# Residue-Level Analysis of an Antibody Fv Directed at a *Pseudomonas* DUF1851 Domain-Containing Protein

## The starting design and its footprint

The target is a DUF1851 domain-containing protein from *Pseudomonas*; the sequence shown may be one domain of it. The binder is an antibody Fv, a heavy and a light variable domain. Every structure and every binding effect described here is inferred by computation; none has been observed in an experiment.

Target sequence: MDVIQAIRESWGWVGIDPIEVVGFTGFGNLMIKDGQARYWRLCPETLSCEMIAQTREALDEISKDQAFLRGWYLQPMAEQAEKMLGPLAPGEVYHFVISPVLGGEYDMSNVRCINHVEQIRFCGDLALQIRDLPDGATVRLRVVD

Starting Fv, heavy then light chain: VH: QVQLQESGPGLVAPSQSLSITCTVSGFSLTGFDANWVRQPPGKGLEWLGMIIGRRFRFYNSALKSRLSISKDNSKSQVFLKMNSLHTDDTARYYCAREAYAGQDYWGQGTTLTVSS VL: DIVLTQSPASLSASVGETVTITCRASGNLYGNVAWYQQKQGKSPQLLVYYTSYLADGVPSRFSGSGSGTQYSLKINSLQPDDFGSYYCQHYKSGPITFGGGTKLEIK

Binder residues carry the prefix H: or L:, and target residues are labelled as such. Numbering runs sequentially along each chain and follows no antibody scheme. The parent sequence is the best design so far, to which each mutant is compared.

In the starting model, the heavy chain covers two areas. H:Phe32 (CDR-H1), H:Ala99 and H:Tyr100 (both CDR-H3) lie along the target helix around Ala67, Phe68 and Arg70. CDR-H2 reaches target Thr46 and Val101 through H:Ile52, H:Phe56 and H:Phe58, while H:Arg54 and H:Arg57 form salt bridges with target Glu50 and Asp135. The light chain places L:Tyr50 and L:Tyr53 (CDR-L2) on target Pro76, and L:Tyr30, L:Asn32 and L:Lys92 along the acidic loop from Glu105 to Asp107.

## The CDR-L2 edge and CDR-H1

The first mutant carries L:Tyr49Phe/L:Tyr50Asp. In the parent sequence, framework residue L:Tyr49 rests on target Arg70, and L:Tyr50 covers target Pro76 and Met77. The pair, when placed in the parent sequence, is predicted to shift binding unfavorably, and the parent stands. The mutant's contacts cannot be read with confidence. A plausible reason is that aspartate, small and charged, replaces an aromatic ring on a nonpolar patch, though the two mutations are not separated.

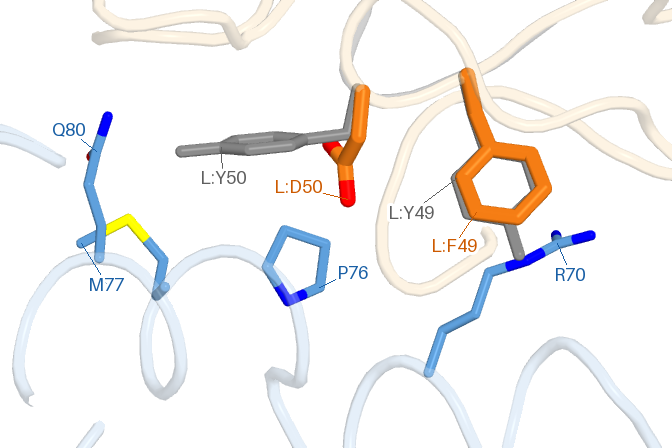
L:Tyr49Phe and L:Tyr50Asp (orange) over the original side chains (gray), with target Arg70, Pro76, Met77 and Gln80 in blue. The close-ups each come from a single predicted structure, whose polar contacts are dashed; only those that persist from model to model count as bonds in the text.

The next mutation is H:Gly31Ala in CDR-H1, where the glycine makes no steady contact with the target. Predicted binding by this variant surpasses that of the parent sequence, and H:Ala31 is carried forward. The new methyl group rests against target Ile52 and Phe68, and neighboring H:Thr30 gains a hydrogen bond to the backbone of target Met51. The small added nonpolar surface probably contributes.

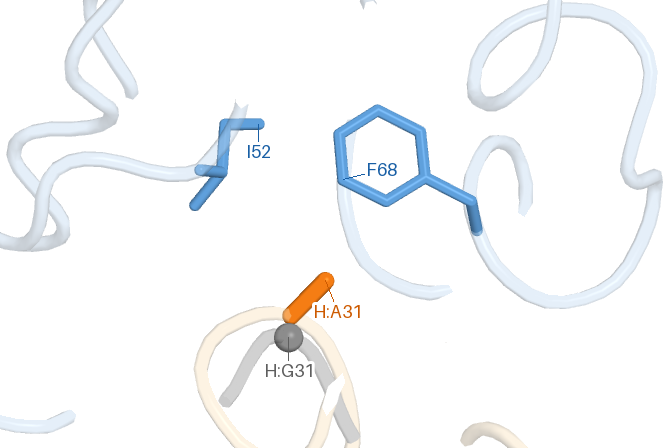
H:Gly31Ala beside target Ile52 and Phe68.

## CDR-H2 with its neighbors in CDR-L2, CDR-H1 and CDR-H3

H:Phe58Tyr/L:Tyr50Leu changes two aromatic contacts: H:Phe58 packs against target Val101, and L:Tyr50 against target Pro76. The mutant is expected to weaken affinity for the target by a large margin, so the parent is retained. No reliable new contacts emerge. The tyrosine hydroxyl may suit the nonpolar Val101 surface poorly, but the leucine could equally be responsible.

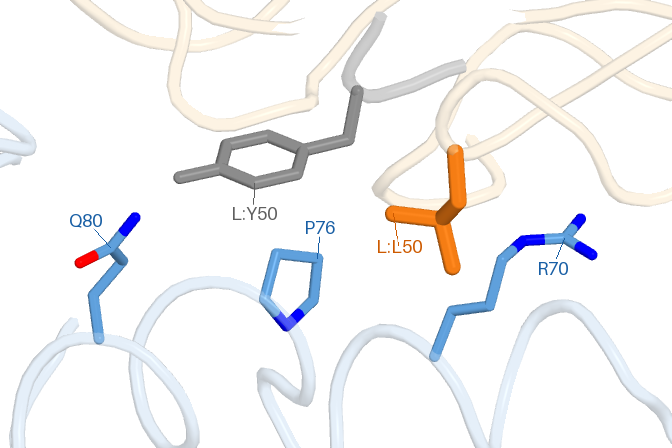
L:Tyr50Leu near target Arg70, Pro76 and Gln80.

H:Phe32Tyr/H:Arg57Gly alters CDR-H1 and CDR-H2 together. H:Phe32 lies against target Asp65, Ala67 and Phe68; H:Arg57 packs on target Asp135 and forms a salt bridge with it. This pair is predicted to shift binding strongly in the unfavorable direction and is not kept. The new side chains have no dependable placement. Glycine cannot supply the positive charge that faces Asp135, a likely part of the loss, although the share due to H:Phe32Tyr is unknown.

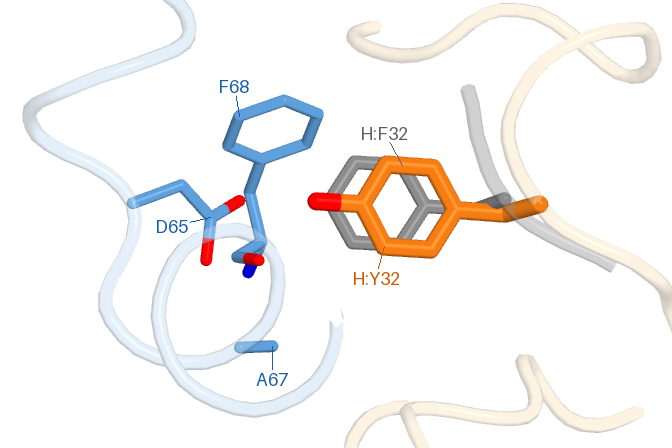
H:Phe32Tyr laid onto the earlier pose, with target Asp65, Ala67 and Phe68.

H:Arg55Tyr/H:Arg97Asn removes two arginines. The side chain of H:Arg55 (CDR-H2) hydrogen-bonds to the backbone of target Ile130, Arg131 and Leu133, while H:Arg97 (CDR-H3) pairs with target Asp65 in a salt bridge. Modelled binding by this variant trails that of the parent sequence by a wide margin, and the parent remains. The model gives no firm picture of the replacements. Since neither carries a positive charge, loss of the Asp65 salt bridge is one probable factor.

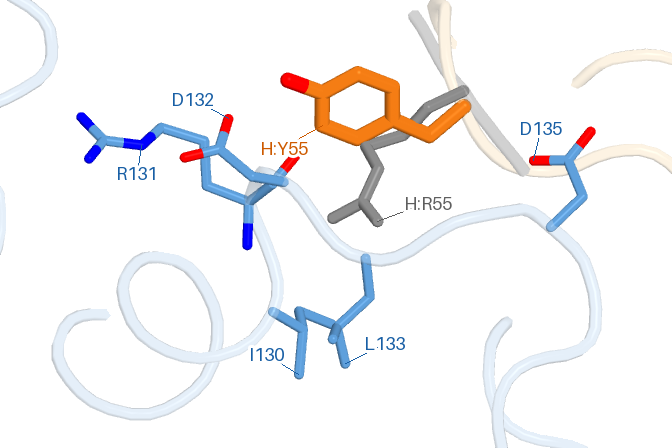
H:Arg55Tyr laid onto the earlier pose, with target Ile130, Arg131, Asp132, Leu133 and Asp135.

H:Ile52Gln is tested alone. The isoleucine sits in CDR-H2 against target Thr46 and Val101. The mutation is predicted to weaken affinity for the target, and H:Ile52 stays. Glutamine keeps the contact with Thr46 but not the one with Val101. Its polar amide is probably a poorer match for this partly nonpolar site.

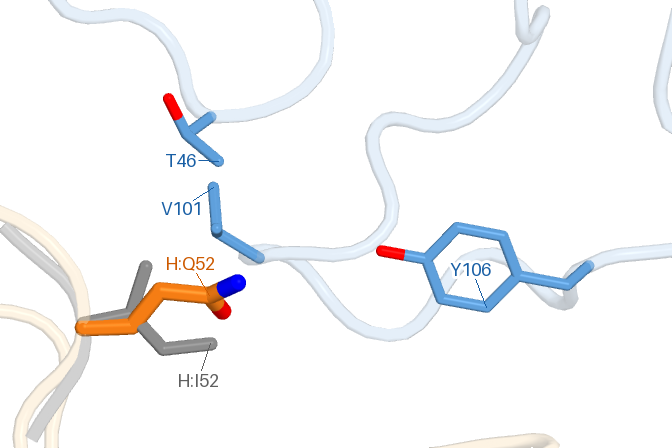
H:Ile52Gln near target Thr46, Val101 and Tyr106.

H:Phe32Trp/H:Phe58Tyr returns to two positions already examined, with H:Phe32 on target Asp65, Ala67 and Phe68, and H:Phe58 on target Val101. When placed in the parent sequence, the pair is predicted to shift binding far in the unfavorable direction, and it is dropped. Again the altered contacts are unresolved. Tryptophan's extra bulk or tyrosine's hydroxyl may be poorly accommodated; the data do not say which.

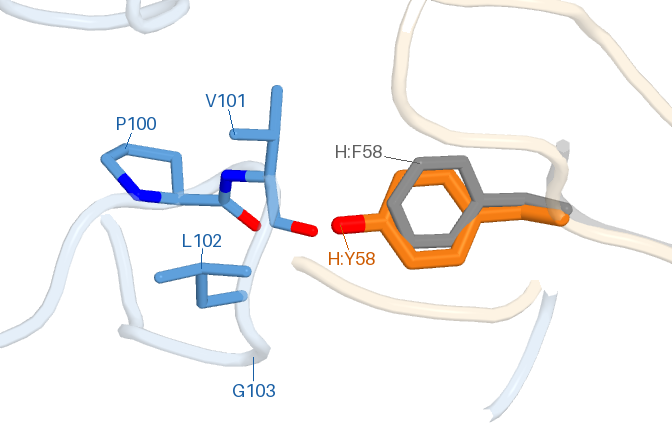
H:Phe58Tyr laid onto the earlier pose, with target Pro100, Val101, Leu102 and Gly103.

## CDR-H1, CDR-L3 and the CDR-H3 loop

H:Thr30Ile/L:Lys92Leu joins CDR-H1 to CDR-L3. H:Thr30 hydrogen-bonds to the backbone of target Met51. L:Lys92 packs on target Glu105, forms a salt bridge with it, and shares a backbone-to-backbone hydrogen bond with target Tyr106. Computed binding by this variant surpasses that of the parent sequence, and both mutations are carried forward. H:Ile30 now packs on target Glu50, while L:Leu92 keeps the Glu105 packing and the backbone bond but loses the salt bridge. These contacts alone do not explain the gain.

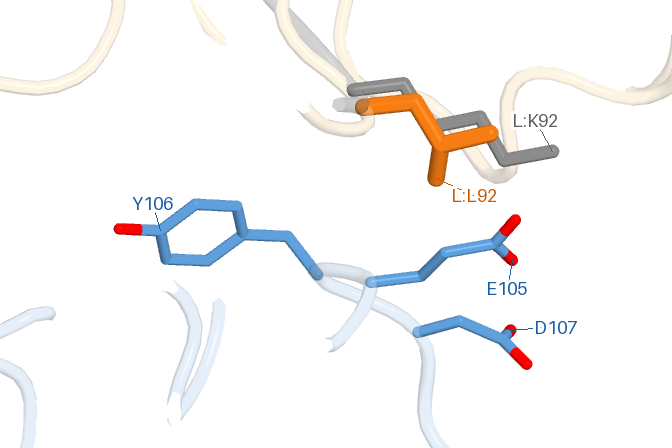
L:Lys92Leu near target Glu105, Tyr106 and Asp107.

H:Ala99Ile/L:Asn32Phe follows. H:Ala99 packs on target Ala67, and its backbone hydrogen-bonds to target Arg70; the L:Asn32 side chain bonds to the backbone of target Tyr106. The pair is expected to weaken affinity for the target greatly, and the parent is unchanged. Neither new residue is placed convincingly. Phenylalanine cannot make asparagine's side-chain hydrogen bond, which may matter, as may the larger residue at H:99.

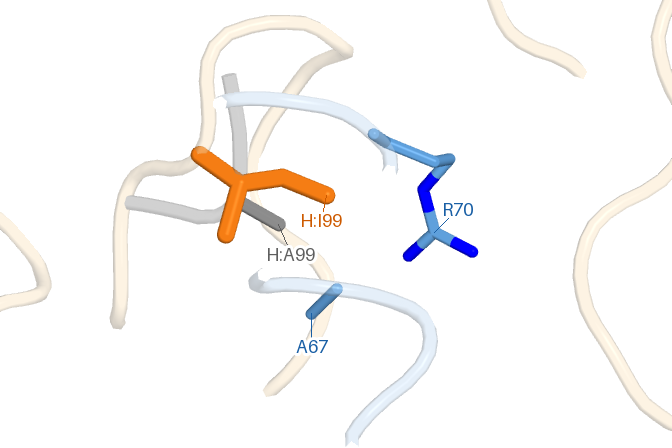
H:Ala99Ile near target Ala67 and Arg70.

H:Ala99Ser/L:Leu92Thr makes smaller changes at H:Ala99, with the same contacts to target Ala67 and Arg70, and at L:Leu92, which packs on target Glu105 and bonds backbone to backbone with Tyr106. This mutant, too, is predicted to shift binding strongly in the unfavorable direction, and it is set aside. H:Ser99 still packs on Ala67 and hydrogen-bonds to Arg70, whereas L:Thr92 holds no steady contact. The lost CDR-L3 contacts are the more visible candidate, without excluding the serine.

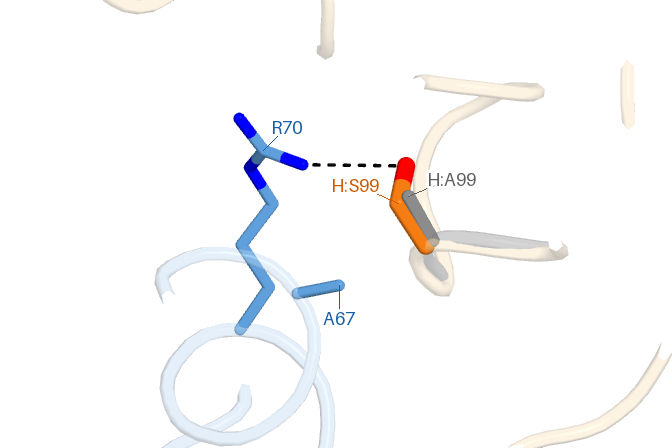
H:Ala99Ser near target Ala67 and Arg70.

H:Asp104Leu is a single mutation in CDR-H3. The aspartate lies close to target Asp65, a like charge, but also forms a salt bridge with target Arg70. Modelled binding by the variant trails that of the parent sequence by a wide margin, and H:Asp104 is retained. The leucine's contacts are uncertain. Losing the charge opposite Arg70 probably costs more than relieving the repulsion from Asp65 returns.

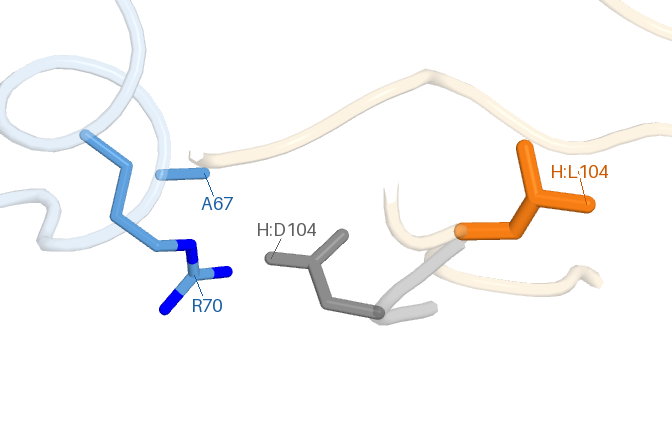
H:Asp104Leu laid onto the earlier pose, with target Ala67 and Arg70.

## CDR-L2, CDR-H2, CDR-H3 and CDR-L1

L:Tyr53Lys changes a CDR-L2 residue that packs on target Pro76 and hydrogen-bonds to target Glu79. The mutation is predicted to weaken affinity for the target severely, and the tyrosine stays. Lysine makes only marginal contact with Pro76, and the whole pose moves: H:Phe56 gains target Leu102, while H:Arg55 loses its bond to the backbone of Arg131. Loss of the aromatic ring is a likely cause.

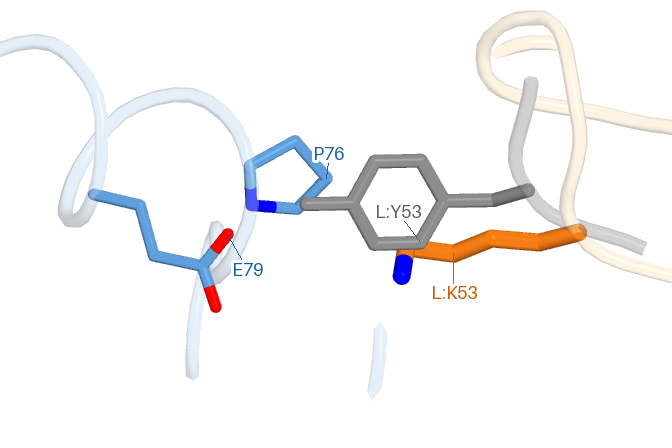
L:Tyr53Lys near target Pro76 and Glu79.

H:Ile52Val/L:Ala55Glu combines a trimmed CDR-H2 side chain with a new acid in CDR-L2. H:Ile52 packs on target Thr46 and Val101; L:Ala55 has no steady contact. The pair, when placed in the parent sequence, is predicted to shift binding favorably, and both mutations are carried forward. H:Val52 keeps Thr46 but not Val101, L:Glu55 forms a salt bridge with target Arg70, and L:Leu92 gains target Tyr106. The H:Ala99 backbone bond to Arg70 disappears. The new charge pairing may help, but the mutations are not tested apart.

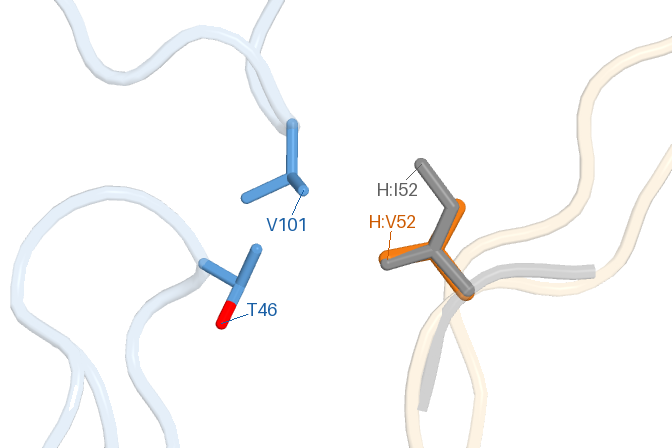
H:Ile52Val near target Thr46 and Val101.

H:Tyr100Phe removes one hydroxyl from a CDR-H3 residue packed on target Arg70, Gly71 and Leu74. Computed binding by this variant trails that of the parent sequence by a wide margin, and H:Tyr100 stays. The phenylalanine has no trustworthy pose. The hydroxyl appears to matter, but the parent's contacts show no hydrogen bond that would explain why.

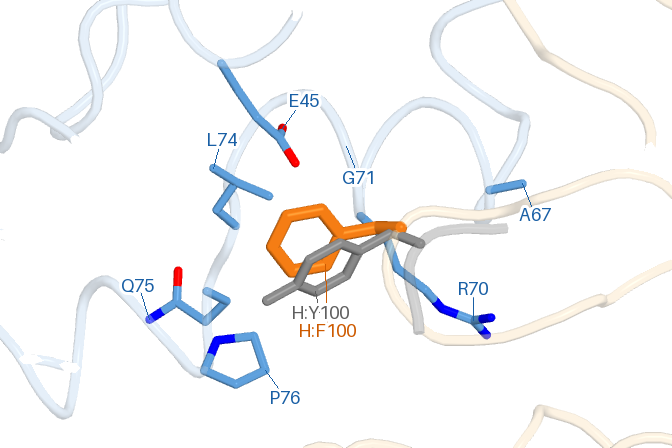
H:Tyr100Phe laid onto the earlier pose, with target Glu45, Ala67, Arg70, Gly71, Leu74, Gln75 and Pro76.

L:Tyr30Asp/L:Gly94Arg alters CDR-L1 and CDR-L3. L:Tyr30 packs on target Asp107; L:Gly94 makes no steady contact. The pair is predicted to improve affinity for the target, and both mutations are carried forward. L:Asp30 still packs on Asp107 despite the like charge, and its side chain hydrogen-bonds to the backbone of target Met108. L:Arg94 only grazes target Pro100, Val101 and Tyr106, while L:Leu92 loses Tyr106 packing. The new hydrogen bond may offset the repulsion.

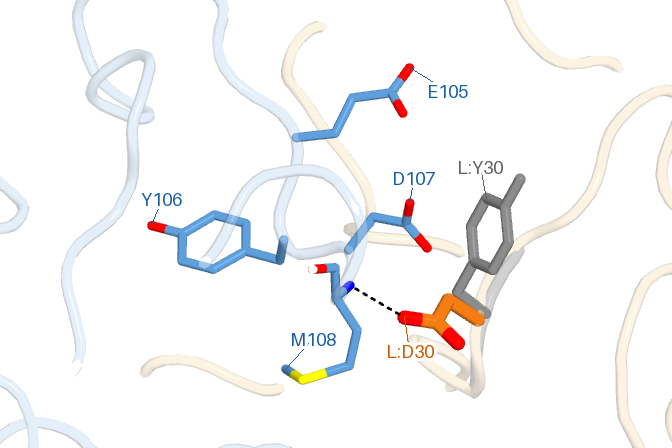
L:Tyr30Asp near target Glu105, Tyr106, Asp107 and Met108.

This last mutant is the overall best, and its predicted binding is far better than that of the starting design. It carries H:Thr30Ile, H:Gly31Ala, H:Ile52Val, L:Tyr30Asp, L:Ala55Glu, L:Lys92Leu and L:Gly94Arg.

Final Fv, heavy then light chain: VH: QVQLQESGPGLVAPSQSLSITCTVSGFSLIAFDANWVRQPPGKGLEWLGMIVGRRFRFYNSALKSRLSISKDNSKSQVFLKMNSLHTDDTARYYCAREAYAGQDYWGQGTTLTVSS VL: DIVLTQSPASLSASVGETVTITCRASGNLDGNVAWYQQKQGKSPQLLVYYTSYLEDGVPSRFSGSGSGTQYSLKINSLQPDDFGSYYCQHYLSRPITFGGGTKLEIK

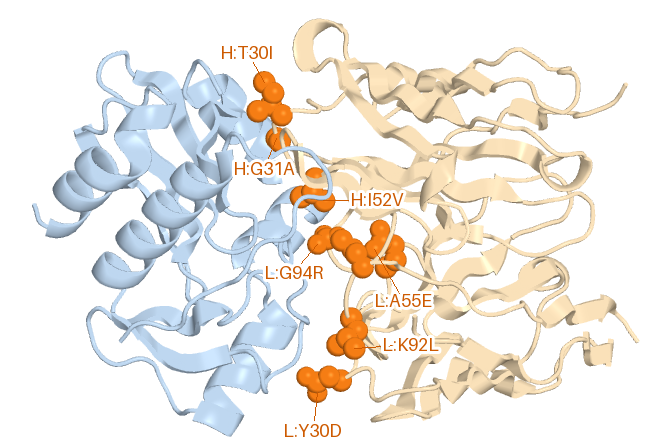
The final complex, with the target in pale blue, the binder in pale orange and the side chains that differ from the start as orange spheres.

## What this target wants from a binder

The predictions favor aromatic side chains on the helical face. H:Tyr100 and L:Tyr53 have the clearest support, since each fails to tolerate the single replacement tried. H:Phe32, H:Phe58 and L:Tyr50 point the same way, but were changed only alongside other residues.

At H:52, a branched nonpolar side chain seems preferable to glutamine; valine is accepted in combination. At H:31, alanine is favored over glycine.

Charge should be matched locally. H:Asp104 is best kept facing target Arg70, and L:Glu55 may add to that pairing. H:Arg57 and H:Arg97 probably serve target Asp135 and Asp65, with H:Arg55 holding nearby backbone, though none was tested alone. Along the acidic loop, a salt bridge from L:92 looks dispensable, and L:Asp30 is tolerated where it also finds a backbone hydrogen bond.

The predictions advise against swapping the CDR-L2 tyrosines for charged residues, removing the charge at H:104, or assuming that a subtle change, such as H:Tyr100Phe, is harmless. Changes at H:Ala99 and L:Asn32 also call for caution, with their separate effects still unresolved.